Engineer: The site is a greasy, aromatic patch, with threonines, acidic side chains and exposed backbone around it. Rings want nonpolar cover, but polar groups buried without partners cost binding. How does a small helical protein serve both? The target is a DUF7278 domain-containing protein from Enterococcus, and the binder is an 80-residue minibinder.

Target sequence: MDLFEQVEWANWKKLKDPEKEELVHQLLMYFVPPTVEVGTIHLVNFELYGIKCRTFELEFDGELFVFIPGNSEAILGWDLGTEGLRSHELLGFDVADLEKNTFKTTLTNETILPVSKWLEEESQYDLTSLEGISGYINDHTTDLRKVAIPAMFVQKYALPAGTEFLGIFDTITGTFEGEVEQFSQYEEIICEQLFPKLSAEQSFAWTFPKSLLVENECYLEFLPESDYYFVYSHNHFTHEELKHAVKRQGFDLLSEDQWEFAVGGGTRRLFRWGNELLIQDNQSGRQIKSKMDGANMFGLVIDTQQNHFELTNDSAKSKLINQLAEKETVIEKMLPLSTYFCSNHMISADKKLSPKEYLYRKVIKIES
Starting binder sequence: SLERLASRFFKLMDSDDIDWRRVRAIVHRLKRRLESASDEEIERVLRRLRGHDNPDAAIVISAMAKSNPGVARIYERILR

Predicted starting complex, target first:
């Protein structure tokens, strides 16, 4: 069985741990550029609602990646409307429970895509009936299709567009942990923005910004429950410039097909976790948050708390990955979290990508 | 604690060379703590701030009351 056959998921499942370890070292030797620094390598069991994979979590250039076995005959997309979904949840009988169990994502008039503008055609569906909901689902999911998906090393956590992670800044102590030499280049400008001289009254009106962008220098995201900022370097790229920069580092971007497989595993489930929209456990909201925040069957994480679109290699095929909390019906709120959701969002060739609006994810594809 | 954060805030604002980093951090934590504070905690802090020698104390209480309805309610009660 050759290298490419062994990394097919059906065959990968049959490999023992020593065989998997030998195979991944061959993959690193043949497919990972010598300029990429390989760090820790861990064989890990991942599971999401009965779908399992024993695979690798490892570091490339200090960032976490997961190994995703391939499938030469993957079935992607959704054409089943409401099949396998609970009609009670779809008709909104549990809307109060959904609101109690979900975290809030705010889309304001300052966002890149006003929800009402690109959802105008959805008003044509009767979302009070299963028939209308079924048409809505089919019209907003990618077509059912059979595709070949290579094995891949995929970045576990997506990055804000044009950024590289530098470390963590503690707003209380003023200390930074991470890439100290790079951070020192930005420290003065960061401190001027975060610690302005204000009167006592102005101090109580002022809050730490949710994010701070200095184009072509740095980008910061605030973690409000922790008093920390994640700190990134930033380059203000178009989509093509970002693709080129990623390729110069020895990586690539996922295609839409590859993204859908990496997220959902080619399962026939509308969401990566299954077809349930709401938690049956009435005592905890943790189940819904666990479904949205946790690692999938390959160890991949989709961060639904702060982000708007995740890029693919095609500017016409970005993935919206946020819950639409302002919507009234359960299906409207939840469908963007589907593996197969189709946003129809187009990125023009001259648009510079804001790290506040776009994410990207690096990949090394195992291809001949 | 709410009382400790308030005390630290005024100590920092009274210095000759104000450490604006610490001021921003303490105000942020004060505002978060006020959102979860009991009426008793808020009243204790407001009574302590009223007795404080800092000339900005009344302005700060007013700013706190604008951002937090519970502070506004209790402040009106204390002023009577």

Analyst: By balancing the two, residue by residue. The nonpolar part of the target's site includes Phe195, Phe204, Trp206, Phe208 and Phe222, and the polar part includes Thr171, Thr173, Glu201 and Asp227. A structure prediction model generated all the poses and binding outcomes discussed here; none was measured, and whether any design really binds is unknown. For the starting design, the model finds no placement on the target that it trusts.

Engineer: Take the starting design as the running best. What do arginine 21 to aspartate, on the binder's helix 2, and isoleucine 59 to valine, on helix 4, do together?

Analyst: The pair is predicted to impair binding. Neither the old side chains nor the new ones have a trusted position on the target, so contacts can't explain the drop. The first substitution reverses a charge and the second trims a nonpolar side chain, but their effects can't be separated. The starting design remains the running best.

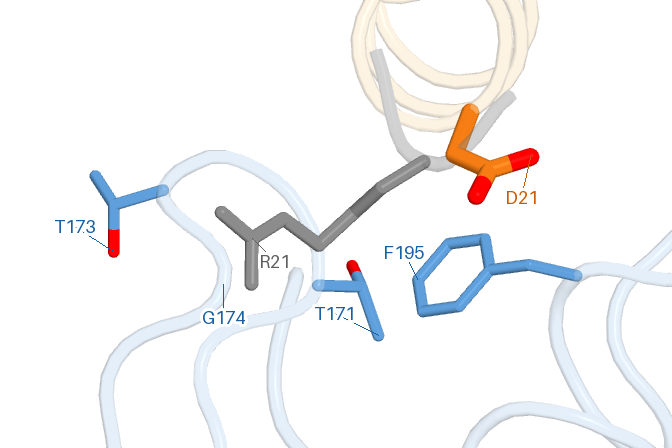
Arginine 21 to aspartate in close-up, with the old side chain gray, the new one orange and the target's residues, including Thr171, Thr173 and Phe195, blue. Dashes in these pictures mark polar contacts in a single prediction; the text follows the consensus of the predictions, so the two can differ.

Engineer: Next, lysine 31 to methionine on helix 2, with methionine 64 to leucine on helix 4?

Analyst: This design, too, is less likely to bind, by the model. Methionine removes the positive charge at 31, while leucine keeps 64 nonpolar. With no reliable pose before or after, the contacts leave the result unexplained, and neither substitution can be blamed alone. Both are dropped.

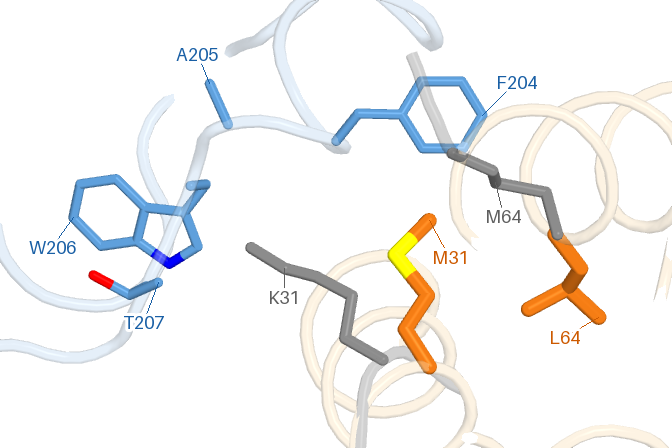
Lysine 31 to methionine and methionine 64 to leucine, with the target's Phe204, Ala205, Trp206 and Thr207.

Engineer: And arginine 24 to methionine on helix 2, with valine 60 to alanine on helix 4?

Analyst: Together they are predicted to improve binding, and both are carried forward. The model now has a pose it trusts. In it, the binder's Met24 lies against the target's Phe195, Pro196, Ser203 and Trp206, and Ala60 rests on Phe204. A likely reason is that uncharged methionine suits this largely nonpolar surface better than arginine does. Since the two arrived together, the gain can't be credited to either one.

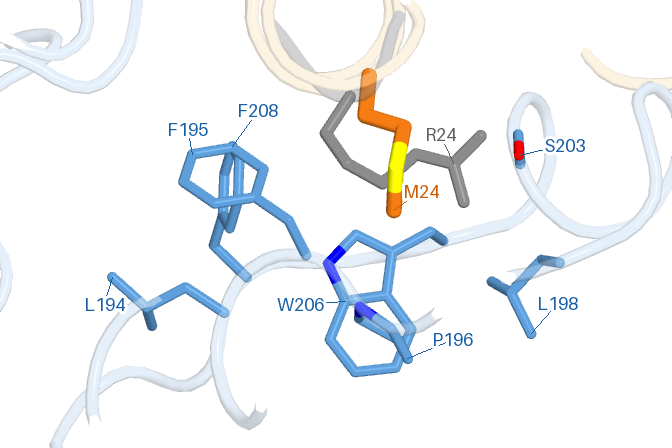
Arginine 24 to methionine, with target residues including Phe195, Pro196, Ser203 and Trp206.

Engineer: With that as the running best, what about methionine 64 to phenylalanine on helix 4?

Analyst: It is far less likely to bind, by the model. Met64 had no lasting contact with the target, and with phenylalanine the trusted pose disappears. The old contacts give no reason for so large a fall. Methionine stays.

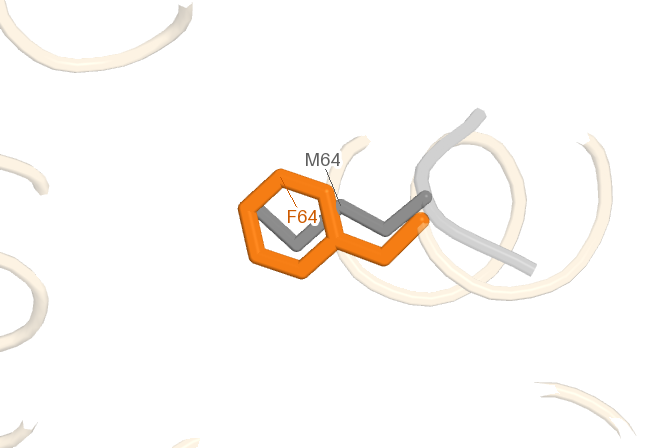
Methionine 64 to phenylalanine, laid onto the earlier design's pose, with no target residue close enough to be drawn.

Engineer: Two neighbors on helix 2, then: lysine 31 to asparagine and arginine 32 to tyrosine?

Analyst: Binding is predicted to be badly impaired. In the running best, the side chain of Lys31 hydrogen-bonds to the target's backbone at Phe204, Ala205 and Trp206. Arg32 forms a salt bridge with the target's Glu225 and a hydrogen bond to the backbone of Ser226. No dependable pose survives the change. Tyrosine can't replace arginine's positive charge, which may contribute, but this design doesn't show which substitution does the damage. Neither is kept.

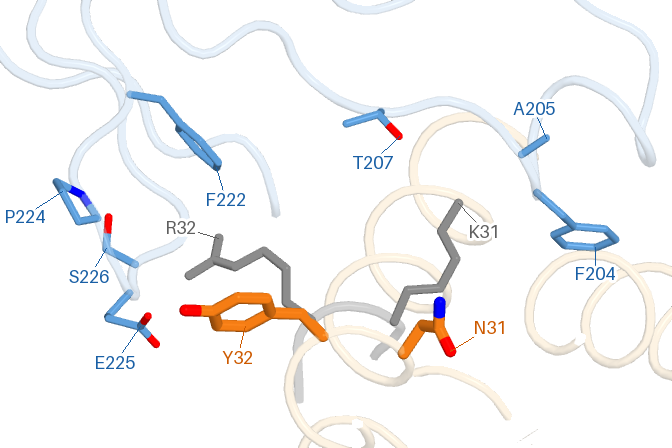
Lysine 31 to asparagine and arginine 32 to tyrosine, laid onto the earlier design's pose, with target residues including Phe204, Ala205, Glu225 and Ser226.

Engineer: Back to position 21 on helix 2, where the running best still has arginine. What does arginine 21 to glutamate do?

Analyst: It makes the design more likely to bind, by the model, and it is carried forward. Both side chains sit against the target's Phe195, so the local contact survives a full reversal of charge. Elsewhere, the binder's Arg32 loses its packing against Glu225. The listed contacts don't account for the gain.

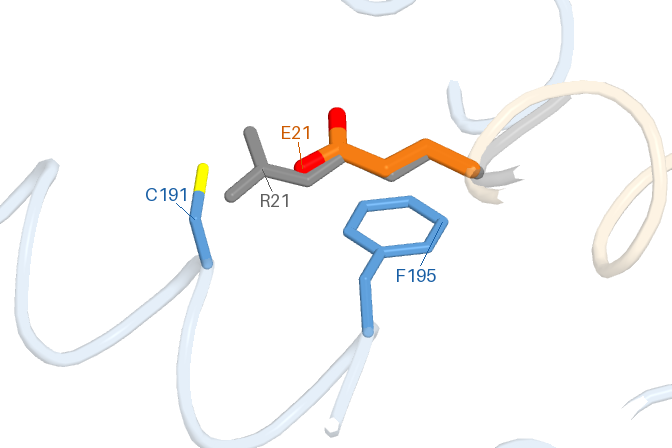
Arginine 21 to glutamate, with the target's Cys191 and Phe195.

Engineer: On helix 1, how does methionine 13 to isoleucine fare?

Analyst: The substitution is predicted to improve binding, and it joins the running best. Yet Met13 touched the target's Phe204, and Ile13 has no lasting contact with the target. Both side chains are nonpolar, and the contacts don't say why the branched one scores as the better choice.

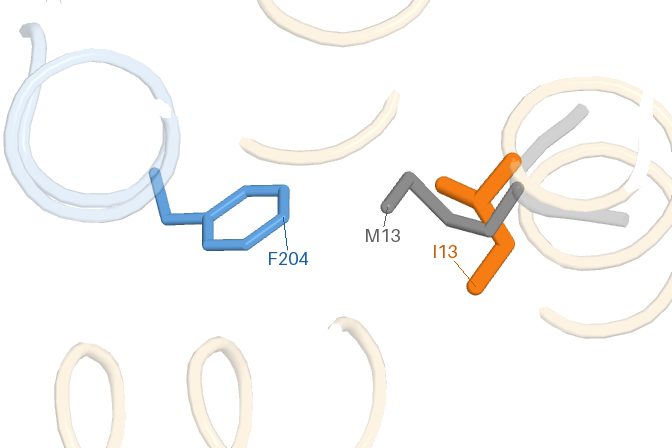
Methionine 13 to isoleucine, with the target's Phe204.

Engineer: Now lysine 31 to asparagine by itself?

Analyst: Alone, it leaves the design far less likely to bind, by the model. The lysine's hydrogen bonds to the backbone of the target's Phe204, Ala205 and Trp206 are no longer seen, and neither is a trusted pose. Asparagine is polar but shorter and uncharged, so it probably can't do the same job. This also shows that the substitution is harmful without any change at 32. Lysine stays.

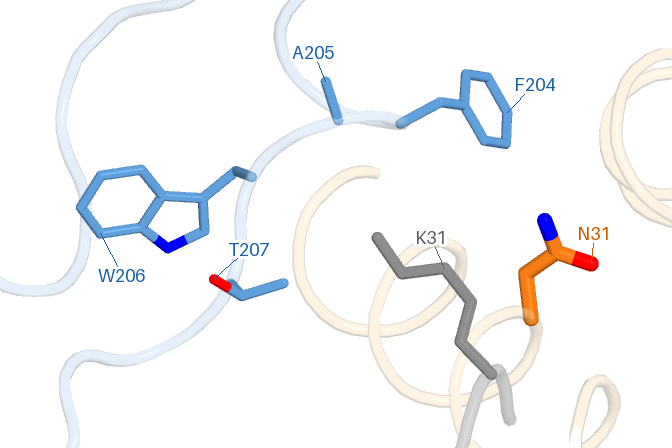
Lysine 31 to asparagine, with the target's Phe204, Ala205, Trp206 and Thr207.

Engineer: Valine 27 to serine, also on helix 2?

Analyst: A large loss of binding is predicted. Val27 packs against the target's Phe204. Ser27 still does, and it adds a hydrogen bond to the backbone of Ser203, so a count of interactions would mislead here. Serine offers the ring less nonpolar surface, which may be part of the cost. The running best keeps valine.

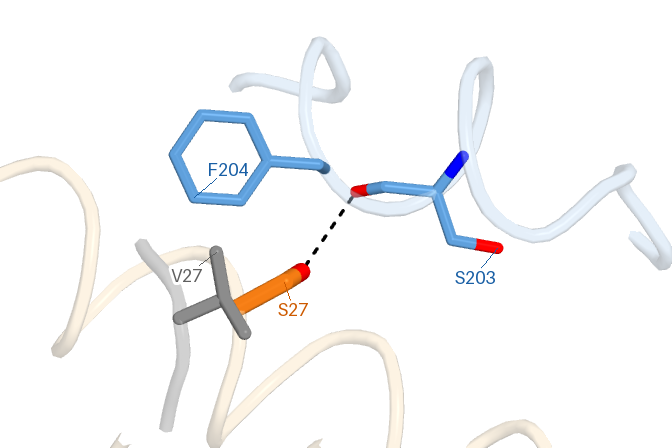
Valine 27 to serine, with the target's Ser203 and Phe204.

Engineer: Serine 67 to glutamate, on helix 4?

Analyst: Predicted binding is essentially unchanged. Ser67 makes no lasting contact with the target, while Glu67 only grazes Phe204 and Ala205. The binder's Arg29 also gains contact with the target's Ile172. Contacts this light plausibly add little. The substitution is not carried forward.

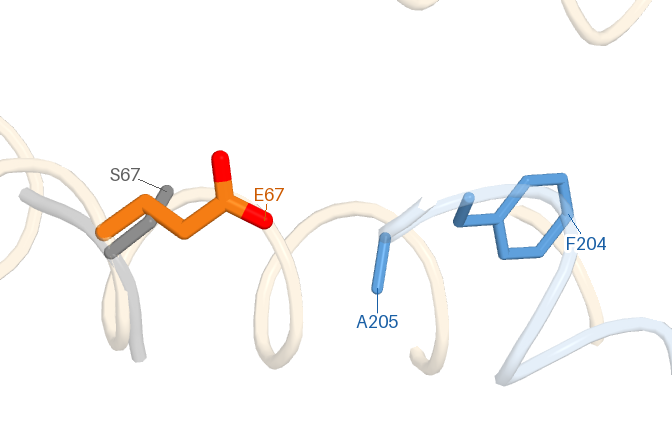
Serine 67 to glutamate, with the target's Phe204 and Ala205.

Engineer: What if position 21 goes back, glutamate 21 to arginine, in the current running best?

Analyst: The reversal is far less likely to bind, by the model. Glu21's packing on the target's Phe195 is lost along with the trusted pose. The preference for glutamate over arginine therefore holds in both directions, and charge is the obvious difference, though the contacts don't show how it acts. Glutamate stays.

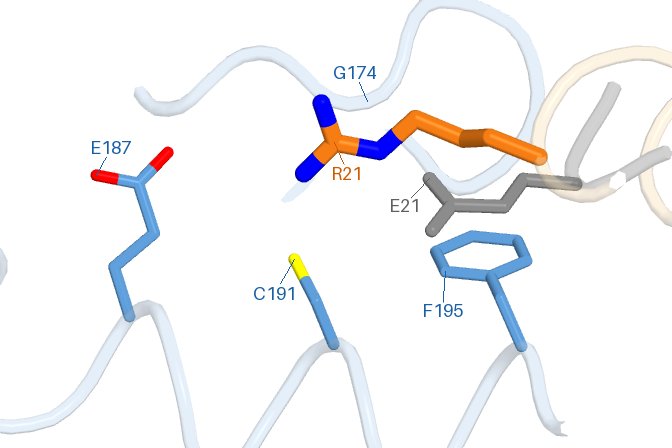
Glutamate 21 to arginine, with the target's Gly174, Glu187, Cys191 and Phe195.

Engineer: Three at once: alanine 25 to glycine and lysine 31 to asparagine on helix 2, with isoleucine 59 to leucine on helix 4?

Analyst: The trio is predicted to impair binding severely. Before the change, Ala25 touches the target's Thr171, Ile172 and Phe208, Lys31 holds its backbone hydrogen bonds, and Ile59 packs on Glu201 and Phe204. Afterward no pose is trusted. The asparagine is enough to explain the fall, since it does similar harm alone. What the glycine and leucine contribute stays unknown, and all three are dropped.

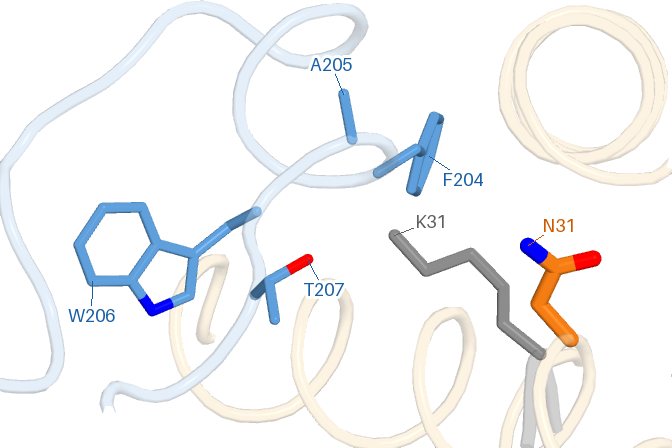
Lysine 31 to asparagine from the triple substitution, laid onto the earlier design's pose, with the target's Phe204, Ala205, Trp206 and Thr207.

Engineer: Would a greasy side chain serve there instead, with lysine 31 to leucine?

Analyst: That design is far less likely to bind, by the model. Leucine can't form the side-chain hydrogen bonds that lysine makes to the backbone at the target's Phe204, Ala205 and Trp206, and the trusted pose goes with them. Losing that polar, charged end is the likely reason, even beside so many rings. Lysine stays.

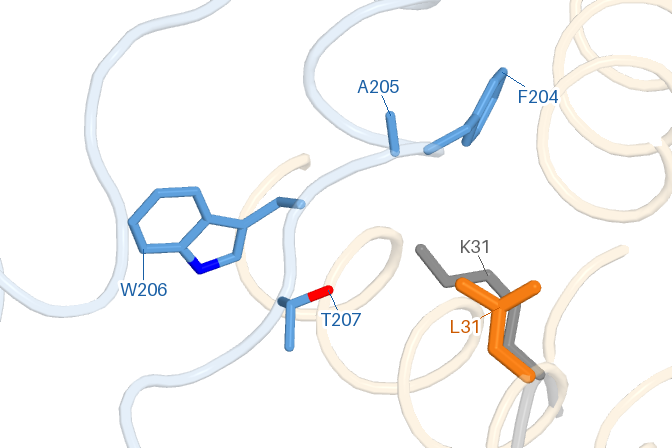
Lysine 31 to leucine, laid onto the earlier design's pose, with the target's Phe204, Ala205, Trp206 and Thr207.

Engineer: And glutamate 21 to arginine, lysine 31 to asparagine and serine 67 to glutamate, combined?

Analyst: Again the model predicts a large loss of binding. The first two substitutions are each strongly harmful alone, and the third is nearly neutral alone. Glu21's packing on the target's Phe195 and Lys31's backbone hydrogen bonds both vanish, with no trusted pose to replace them. Nothing is carried forward.

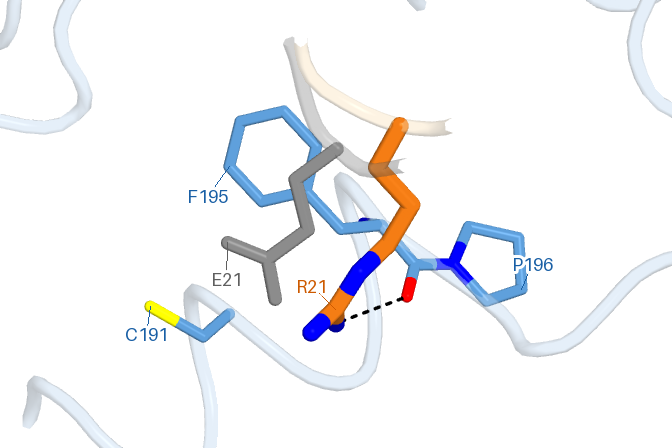
Glutamate 21 to arginine from the triple substitution, with the target's Cys191, Phe195 and Pro196.

Engineer: On helix 4, alanine 63 to isoleucine?

Analyst: It is far less likely to bind, by the model. Ala63 sits against the target's Phe204, and the larger isoleucine leaves no pose the model trusts. There is probably too little room for the added bulk. Alanine stays.

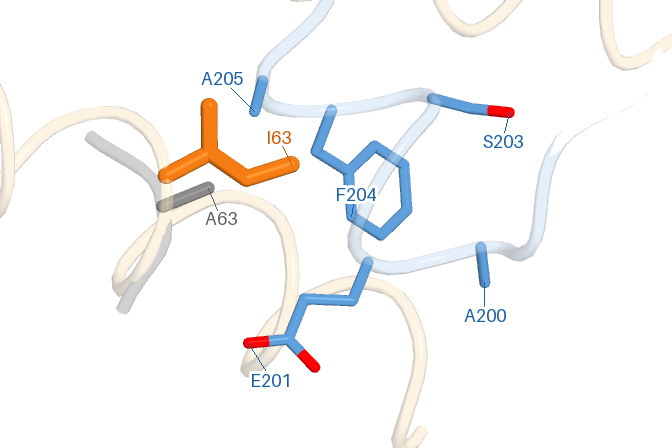
Alanine 63 to isoleucine, laid onto the earlier design's pose, with target residues including Ala200, Glu201, Ser203 and Phe204.

Engineer: Then valine 27 to serine and histidine 28 to alanine on helix 2, together with methionine 64 to phenylalanine on helix 4?

Analyst: The combination is predicted to improve binding, and all three are carried forward. Ser27 lightly touches the target's Ser203 and Phe204. Ala28 keeps the histidine's contact with Phe208 but gives up Thr207 and Phe222. Phe64 brushes Phe204, where Met64 had no lasting contact. Elsewhere, the binder's Ile13 gains Phe204, Arg29 gains Ile172 and Arg32 gains Phe222, while Met24 loses Leu198. These shifts may offset what is lost, but that is only an inference. Serine 27 alone is strongly harmful, phenylalanine 64 alone was too in an earlier running best, and alanine 28 has no test of its own. The gain belongs to the set.

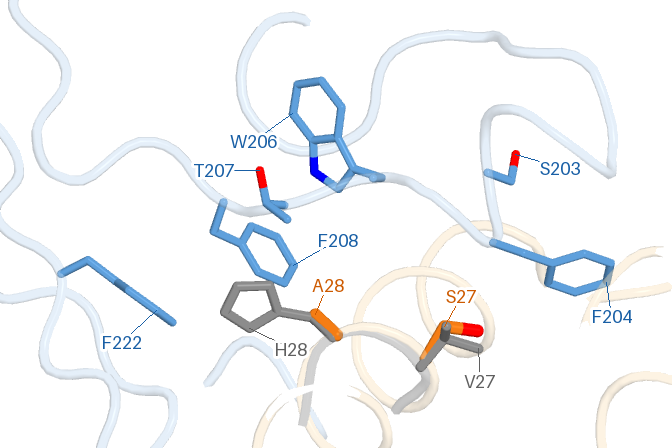
Valine 27 to serine and histidine 28 to alanine, with target residues including Ser203, Phe204, Thr207, Phe208 and Phe222.

Engineer: Which design stands as the overall best?

Analyst: This one, with isoleucine 13, glutamate 21, methionine 24, serine 27, alanine 28, alanine 60 and phenylalanine 64. By the model it is far more likely to bind than the starting design, and its predicted interface is confident.

Final binder sequence: SLERLASRFFKLIDSDDIDWERVMAISARLKRRLESASDEEIERVLRRLRGHDNPDAAIAISAFAKSNPGVARIYERILR

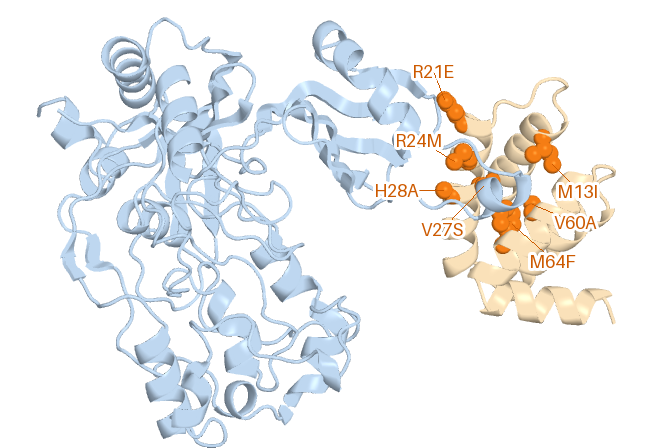
The whole final complex, with the target pale blue, the binder pale orange and the side chains that differ from the start shown as orange spheres.

Engineer: What, then, does this target want from a binder?

Analyst: The predictions favor a nonpolar surface built around the target's Phe204. In the final model, the binder's Phe9, Ile13, Trp20, Val23, Ile59, Ala60 and Ala63 all meet that ring. Position 63 should stay small, as isoleucine there is strongly disfavored. Met24 covers Phe195, Pro196 and Trp206, though its benefit was only seen alongside alanine 60.

Greasy cover is not enough. Position 31 needs lysine, whose side chain reaches the backbone at Phe204, Ala205 and Trp206; asparagine and leucine each fail there alone, and methionine did no better in a pair. At the edge, Arg22 hydrogen-bonds to the backbone of Thr171 and Ile172, Arg29 and Arg32 form salt bridges with Asp227, and Lys66 forms one with Glu201. These charges match well, but none has been tested alone.

At position 21, the predictions favor glutamate over arginine, for reasons the contacts leave open. Serine 27 and phenylalanine 64 are best treated as parts of a set with alanine 28, not as safe single substitutions.